# A nanobody interface with a NUDIX hydrolase

The target was a NUDIX hydrolase from Bacteroidota, possibly a single domain of it.

Target sequence: MSNKGRFVLRVYGIGIHEGRILVTDEFWYGMPMTKFPGGGLEFGESTLDCLNRECMEELGQEVDVLDHFYTTDIFQQTLFVENMQLISIYYIIKFSNPTAIAANTKPFDFAMKNGNMAPRWIPLENFSDDDLTLPIDKIVAKKVAESQNKYAKAADSRSSAADF

Starting nanobody, numbered sequentially: QVQLQESGGGSVQAGGSLRLSCVASGSISNIKRMDWYRQAPGKQRELVAGINRKGITYYGDFVKGRFTISRDNAKNTVYLQMDSLKPEDTAVYYCAANVADDLTGLRTYWGHGTQVTVSS

Folding the sequences together gives this model.
Amino acid sequence: MSNKGRFVLRVYGIGIHEGRILVTDEFWYGMPMTKFPGGGLEFGESTLDCLNRECMEELGQEVDVLDHFYTTDIFQQTLFVENMQLISIYYIIKFSNPTAIAANTKPFDFAMKNGNMAPRWIPLENFSDDDLTLPIDKIVAKKVAESQNKYAKAADSRSSAADF
Amino acid sequence: QVQLQESGGGSVQAGGSLRLSCVASGSISNIKRMDWYRQAPGKQRELVAGINRKGITYYGDFVKGRFTISRDNAKNTVYLQMDSLKPEDTAVYYCAANVADDLTGLRTYWGHGTQVTVSS
């Protein structure tokens, strides 16, 4: 029996406020990573419970889950645990109190110790898959950037005096 | 596959400077981030500095402004300028390239390391 492997389920939120998307800078396993807010699903909770628990831990607030965005549709092992297959679920979220999030302006502006993390806002016009570290997050970032780039181009066809 | 070749290590007196270089070759278009790590005898490997494709840099806490990472995209090279060196900076310094791989997640390629020795 079995070295077949096991699943880990992770749940993340895509939250945009005033033209900025929220990410989390984190330090784990001796390396820096940038991810979306969220984390591992625990037995006995829904994916929505998980996302709210993780957002309370990381952001100090719960969120409104508005819609599903993406679920992993490729095979992906986790980086740090052998025989562990990753399935990640992404929701569109709305923050209850976005201005209260203690977000950094500088990437990784915390002590580089395992377990440390800080949220950071990224302007959507500058957002790309290069802002995220792991492959599934990069797929999601591309999908978000493509959607926002399409709408940004439509806005740019007007006068651009407010374009910062 | 990515190959990394480090250079620039050596011996200096405390307060001195060294510049480390790491040249990447092979499948370099997939490199998402380049880092420097160090390991002293009996200690765990620790992050020194890193730089991503957008030019965002980050540093280990012990650096305290003494080191600067930079890159030359035309040469596929990252540099670590190390100033105000202290004896506790003595370690083997490793270049690492991080490749996001759709099948395996994140793969890290390591150089062989270059020795830095700082005398009091």
């Amino acid at each position: 029996m079995s070295n077949k492997g096991r699943f880990v389920l992770r749940v993340y939120g895509i939250g945009i406020h005033e033209g900025r998307i929220l990410v989390t800078d984190e330090f784990w396993y001796g390396m820096p990573m940038t991810k979306f807010p969220g984390g591992g699903l625990e037995f006995g909770e829904s994916t929505l419970d998980c996302l709210n628990r993780e957002c309370m831990e990381e952001l100090g607030q719960e969120v409104d889950v508005l819609d599903h965005f993406y679920t992993t549709d490729i095979f992906q092992q986790t980086l740090f645990v052998e025989n562990m297959q990753l399935i990640s679920i992404y929701y569109i979220i709305k923050f209850s109190n976005p201005t209260a999030i203690a977000a950094n302006t500088k990437p990784f502006d915390f002590a580089m110790k395992n377990g440390n993390m800080a949220p950071r806002w990224i302007p959507l016009e500058n957002f790309s898959d290069d802002d995220l570290t792991l492959p599934i997050d990069k797929i999601v970032a591309k999908k978000v950037a493509e959607s926002q780039n399409k709408y940004a181009k439509a806005a740019d066809s007007r006068s651009s005096a407010a374009d910062f | 596959q990515v190959q990394l070749q480090e250079s620039g290590g050596g011996s200096v007196q405390a307060g001195g400077s060294l510049r480390l270089s790491c040249v990447a070759s092979g499948s370099i278009s997939n490199i998402k981030r380049m880092d420097w790590y160090r390991q002293a005898p009996g200690k765990q490997r620790e992050l020194v500095a890193g730089i991503n494709r957008k030019g965002i840099t980050y540093y280990g806490d012990f650096v305290k402004g003494r080191f600067t990472i930079s890159r030359d995209n035309a040469k596929n090279t990252v540099y670590l300028q190390m100033d105000s060196l202290k004896p506790e900076d003595t370690a083997v310094y490793y270049c690492a390239a991080n490749v996001a791989d759709d099948l395996t997640g994140l793969r890290t390629y390591w150089g062989h390391g270059t020795q830095v020795t700082v005398s009091s």

All structures and binding effects described here were computed, and none was measured.

## The CDRs and the target surface

The first variant put phenylalanine in place of the binder's Ile56, which packed against target Pro107, and proline in place of Gly105, which grazed target Gln76 and Pro135. Per the model, the pair probably impaired recognition severely. No reliable binding pose emerged. Either a bulky ring in CDR2 or a stiffened CDR3 could have been responsible.

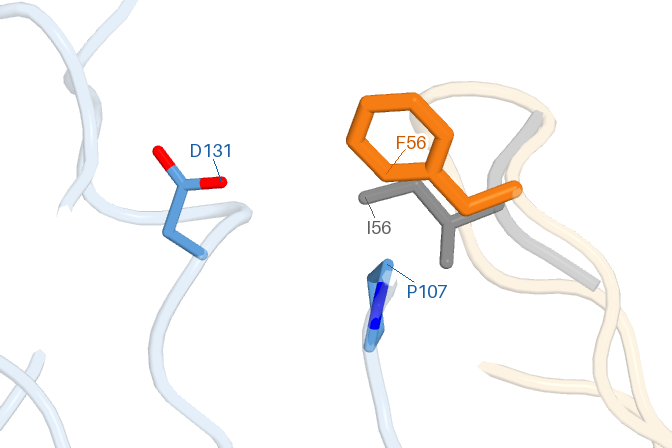
Phenylalanine in place of Ile56 near target Pro107 and Asp131, with the old side chain gray, the new one orange and target residues blue. The close-ups each come from a single predicted structure, whose polar contacts are dashed; the discussion ignores those that don't recur across predictions.

The starting design remained the parent and next received glutamine in place of Arg33, a CDR1 residue that lay against target Pro32 and hydrogen-bonded to its backbone. This left the nanobody a far weaker predicted binder. The complex could not be modelled with confidence, suggesting that glutamine was a poor substitute in these surroundings.

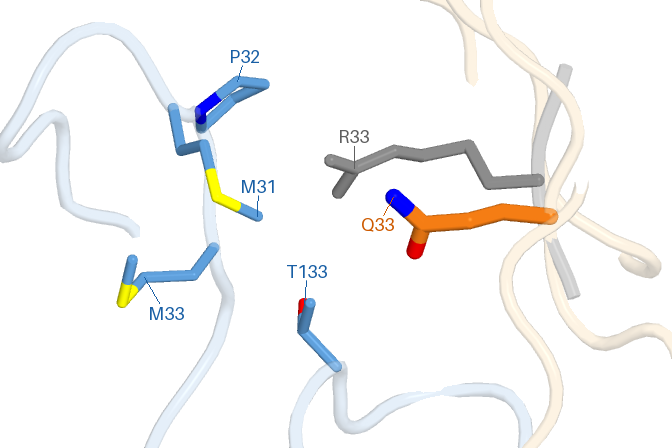
Glutamine in place of Arg33, with target Met31, Pro32, Met33 and Thr133.

In CDR3, arginine was tried in place of Leu103, which only brushed target Phe75, Gln76 and Gln77. Under this variant, interaction was predicted to be favoured, and it became the parent. Arg103 merely skimmed Phe75, and binder Leu47 lost its contact with target Phe27, so the contacts did not explain the gain. A polar side chain may have suited this lightly contacted position.

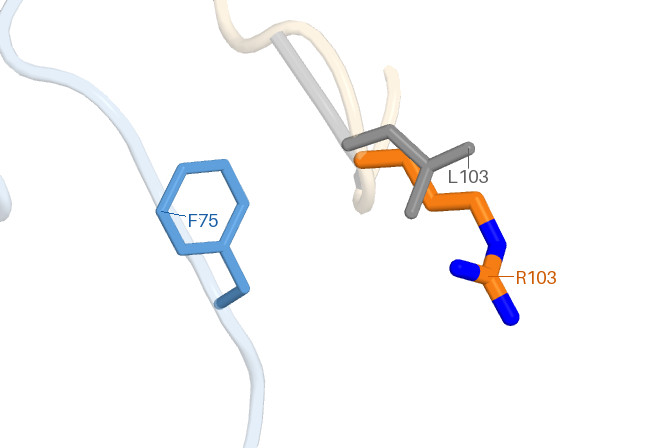
Arginine in place of Leu103, beside target Phe75.

Next came leucine in place of Ala100, a CDR3 residue resting on target Lys138. All told, this variant was expected to bind more strongly, and it was carried forward. Leu100 packed against both Pro135 and Lys138 of the target, although binder Lys32 lost its packing on the latter. The larger hydrocarbon side chain probably covered more of this helical surface.

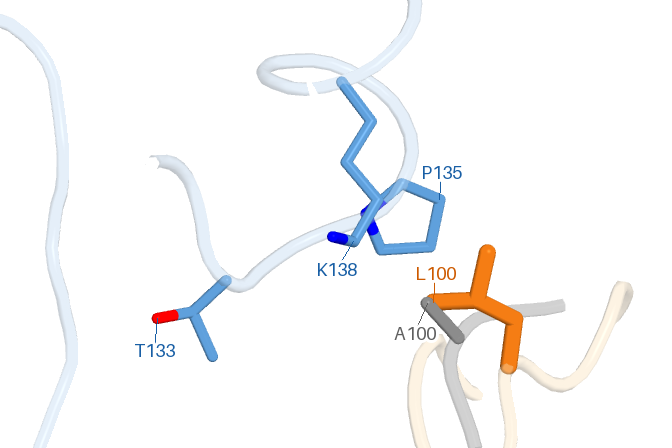
Leucine in place of Ala100, with target Thr133, Pro135 and Lys138.

Two CDR3 replacements followed together: valine in place of Asp101, which grazed target Gln76, and tyrosine in place of Thr104, which skirted target Gln76 through Leu79. Per the model, they probably impaired recognition, and the parent was kept. Tyr104 reached target Ile74, but Val101 made no lasting contact. Binder Leu106 gained target Pro135, while Leu100 lost target Lys138. The loop may have shifted unfavourably, through either replacement.

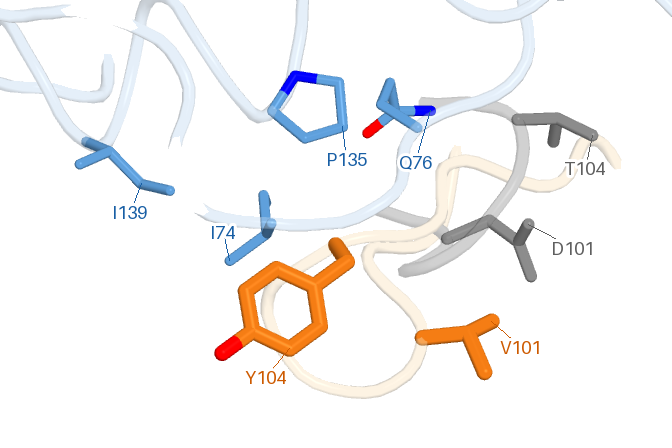
Tyrosine in place of Thr104 and valine in place of Asp101, with the old binder overlaid on the new pose near target Ile74, Gln76, Pro135 and Ile139.

## The binder's basic residues

Lysine was put in place of Arg33, the binder's link to the backbone of target Pro32. The replacement left a much weaker predicted binder and was dropped. Lys33 only brushed target Met31, Pro32 and Thr133 and made no hydrogen bond, although binder Ile56 gained target Phe108. Positive charge alone was apparently not enough here.

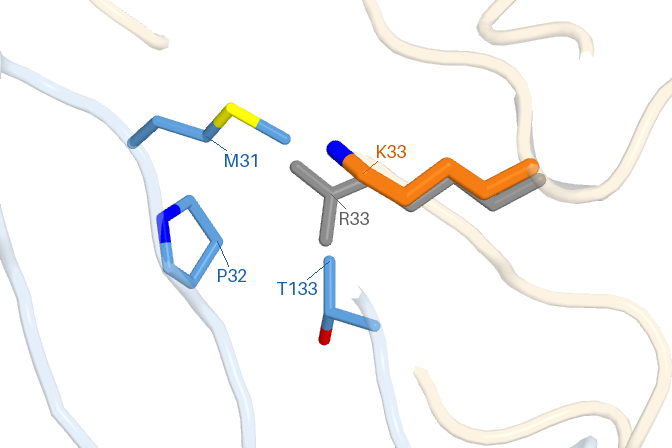
Lysine in place of Arg33, with target Met31, Pro32 and Thr133.

Another variant combined arginine in place of Lys54 with valine in place of Leu100. In CDR2, Lys54 had hydrogen-bonded to the backbone of target Asn126, packed against Asp130 and formed a salt bridge with Asp131; Leu100 had covered target Pro135 and Lys138. Under this variant, interaction was predicted to be strongly disfavoured, and no dependable pose was found. Arginine may have fitted the acidic site poorly, or valine may have been too short; the effects could not be separated.

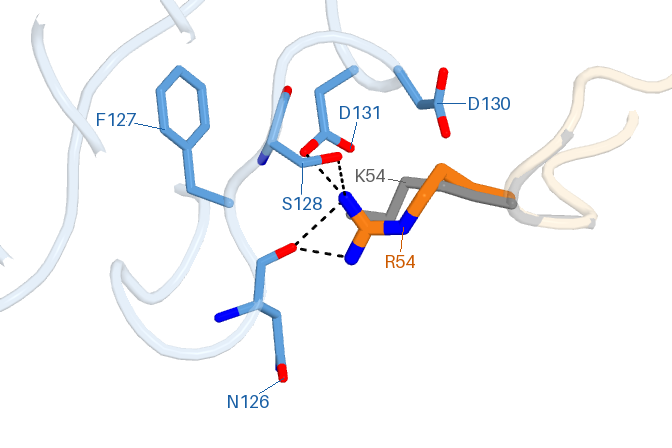
Arginine in place of Lys54, with target Asn126, Ser128, Asp130 and Asp131.

Glutamine in place of Arg33 was then tested on the parent carrying Leu100 and Arg103, where the arginine still packed and hydrogen-bonded at target Pro32. All told, the variant was computed to bind far more weakly. The pose was again uncertain, so the CDR3 gains had apparently not compensated.

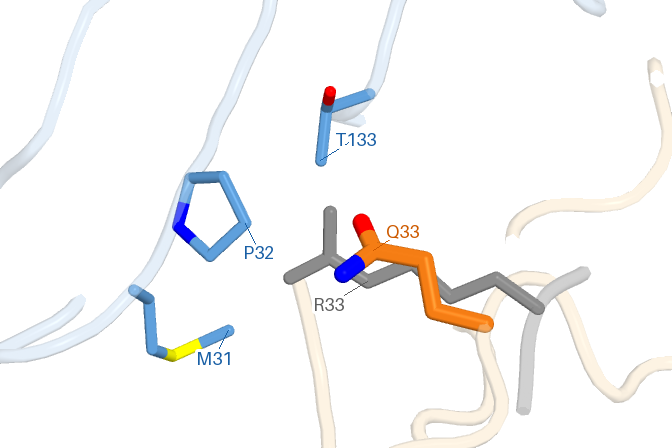
Glutamine in place of Arg33, near target Met31, Pro32 and Thr133.

On the same parent, glutamate was put in place of Arg107, a CDR3 residue with no persistent target contact. Per the model, this probably harmed recognition greatly. Glu107 made no stable contact either, leaving no direct explanation. Reversing the charge may have disturbed the loop or longer-range electrostatics.

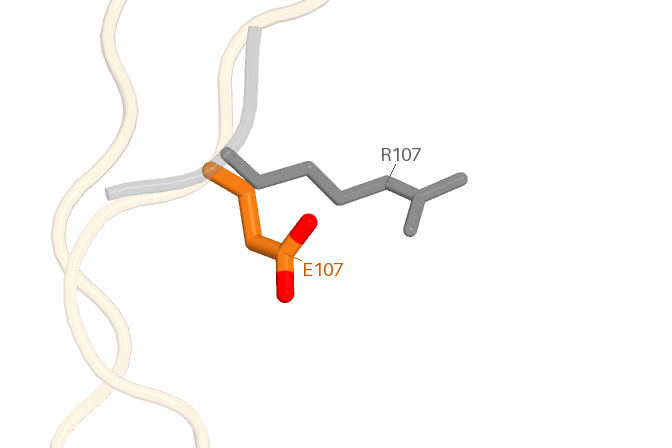
Glutamate in place of Arg107, with no target residue close enough to draw.

The next variant had glutamine in place of both Lys32 and Arg33 of the binder. The lysine had grazed target Lys138, and the arginine had held target Pro32. The pair left the nanobody a stronger predicted binder, and it became the parent. Gln32 packed against Lys138 and hydrogen-bonded to it, while Gln33 kept the backbone bond to Pro32. Binder Ile56 gained target Phe108, and Arg103 settled against target Phe75.

Because Gln33 alone had fared badly on the same parent, the rescue could be traced to Gln32, plausibly through exchanging repulsion between two lysines for a hydrogen bond. Gln32 was never tested with Arg33.

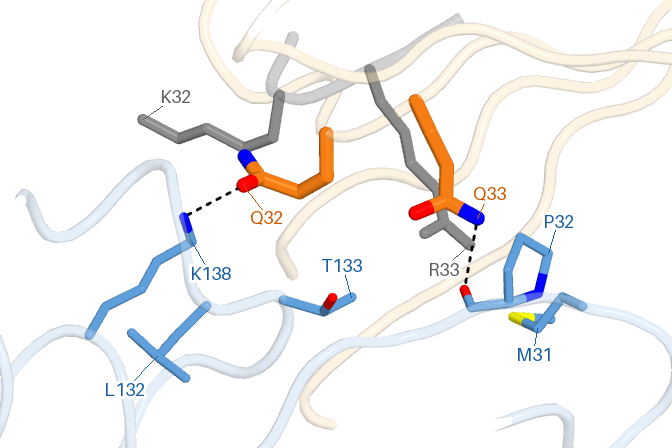
Glutamine in place of both Lys32 and Arg33, with target Met31, Pro32, Thr133 and Lys138.

## CDR3 and the end of CDR1

Threonine was introduced in place of Met34, a CDR1 residue that made no regular contact with the target. Under this variant, interaction was predicted to be essentially unaffected, and the parent was retained. Thr34 also stayed clear of the target, which probably explained the tolerance.

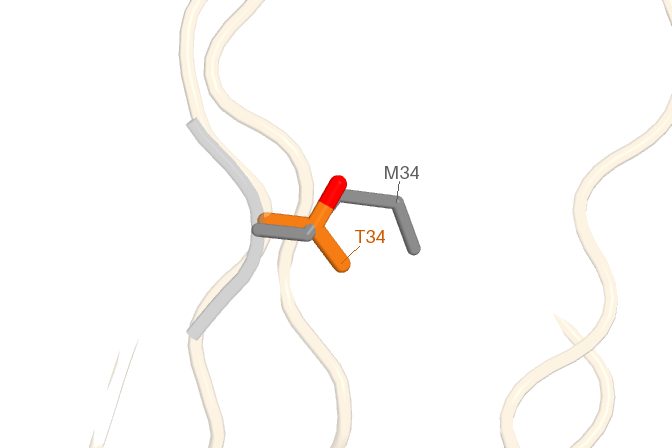
Threonine in place of Met34, with no target residue close enough to draw.

Leucine was then tried in place of Asp101, which lightly touched target Gln76 and Pro135. All told, the variant was expected to bind more weakly. Leu101 found no steady partner, and the binder lost Gln33's hydrogen bond, Leu47's contact with target Met112 and Arg103's with target Phe75. The aspartate may have helped to shape CDR3.

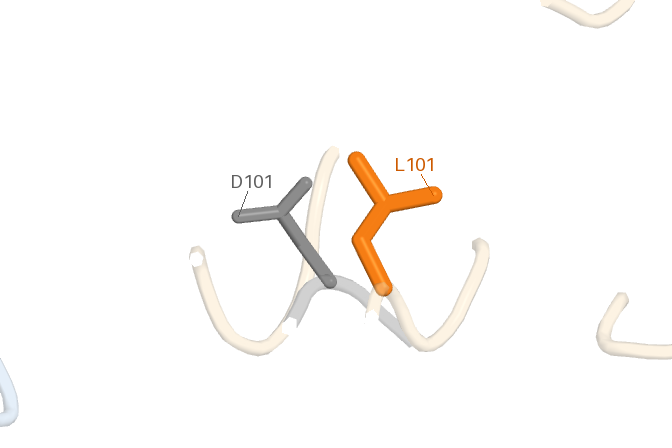
Leucine in place of Asp101, with the old binder overlaid on the new pose and no target residue close enough to draw.

Valine in place of the same lightly engaged Asp101 was next tested alone. Per the model, it probably impaired recognition. Val101 did not engage the target. Binder Thr104 gained contacts with target Ile74 and Gln76, but Gln33 and Arg103 each lost a hydrogen bond. Every hydrophobic replacement here had accompanied a predicted loss, suggesting a need for a polar or acidic residue.

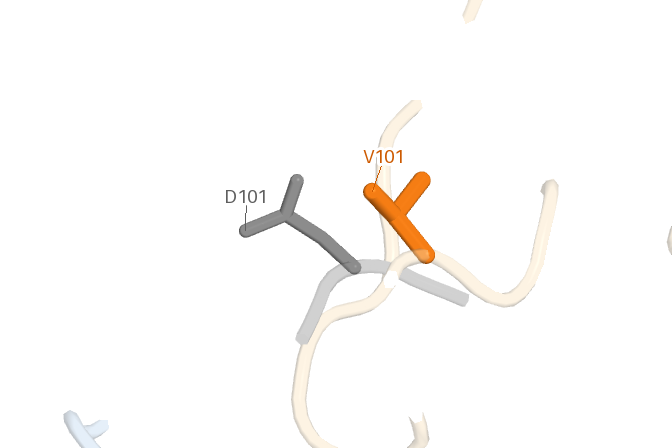
Valine in place of Asp101, with no target residue close enough to draw.

A further variant paired threonine in place of the non-contacting Met34 with leucine in place of Asn98, a CDR3 residue lying against target Met31. This left an about equally good predicted binder, and the parent stood. Leu98 kept the Met31 contact. New packing by binder Leu47 on target Pro32 and Leu106 on target Pro135 may have offset lost hydrogen bonds at Gln33 and Arg103.

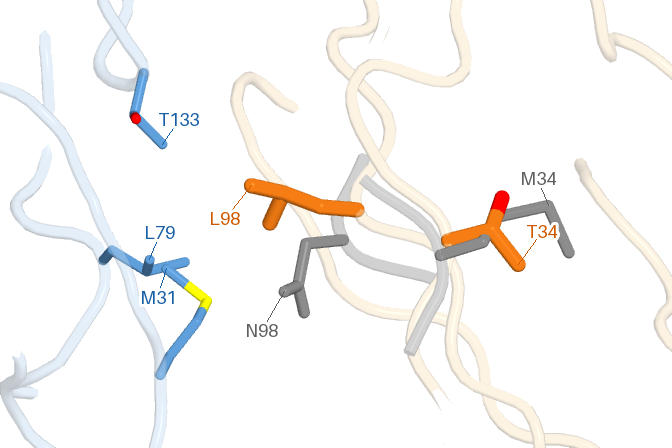
Leucine in place of Asn98 and threonine in place of Met34, with target Met31, Leu79 and Thr133.

Phenylalanine was put in place of Leu106, which packed from CDR3 against target Leu79 and Leu134. Under this variant, interaction was predicted to be disfavoured. Phe106 kept Leu79 but exchanged Leu134 for target Met31 and Thr133, while binder Arg103 lost its hold on target Phe75 and Gln76. The rigid ring probably fitted this hydrophobic patch less well than leucine.

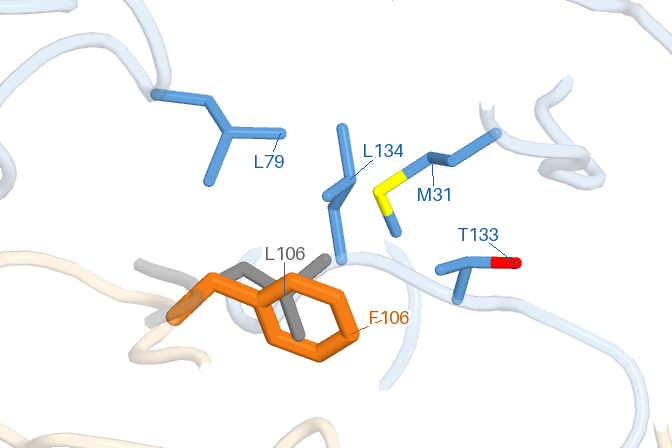
Phenylalanine in place of Leu106, with target Met31, Leu79, Thr133 and Leu134.

Phenylalanine was also tried in place of Asn98, the binder's neighbour to target Met31. All told, this variant was computed to bind more weakly. Phe98 still packed on Met31, but binder Arg103 lost its contacts with target Phe75, Gln76 and Gln77. Since leucine had been tolerated, bulk seemed a likelier cause than hydrophobicity.

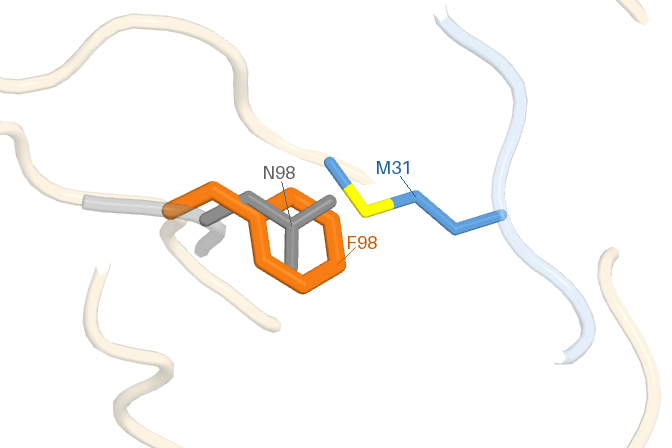
Phenylalanine in place of Asn98, beside target Met31.

## The interface as a whole

The best design carried Gln32, Gln33, Leu100 and Arg103. Its interface was modelled with confidence, and its predicted binding was far better than that of the starting nanobody.

Final sequence: QVQLQESGGGSVQAGGSLRLSCVASGSISNIQQMDWYRQAPGKQRELVAGINRKGITYYGDFVKGRFTISRDNAKNTVYLQMDSLKPEDTAVYYCAANVLDDRTGLRTYWGHGTQVTVSS

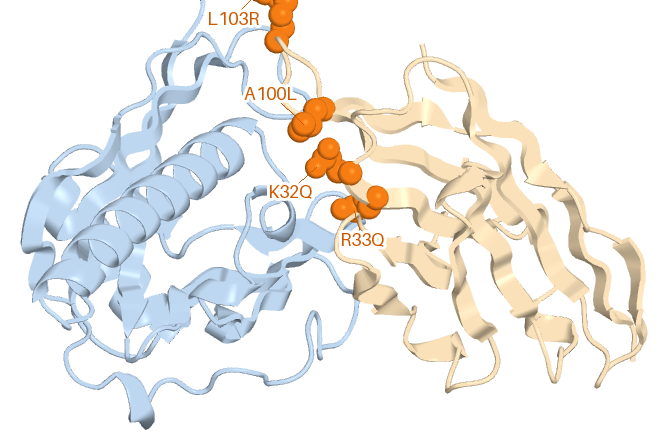
The final complex, with the target pale blue, the binder pale orange and side chains that differ from the start as orange spheres.

The predictions favoured a neutral hydrogen-bonding residue at binder position 32, facing target Lys138, and supported Gln33 only alongside it. They favoured leucine at position 100 over target Pro135 and Lys138, leucine at 106 against target Leu79 and Leu134, and arginine at 103, whose backbone bonded to target Gln76 and Gln77.

Other contacts persisted without being tested individually. Binder Arg53 and Lys54 formed salt bridges with target Asp130 and Asp131, Ile56 and Tyr58 packed around target Phe108, and the framework contributed Tyr37, Leu47 and Asp61.

On the binder, the predictions argued against lysine at position 33, phenylalanine at 98 or 106, hydrophobic residues at 101 and glutamate at 107, even though the last two positions made little or no contact with the target.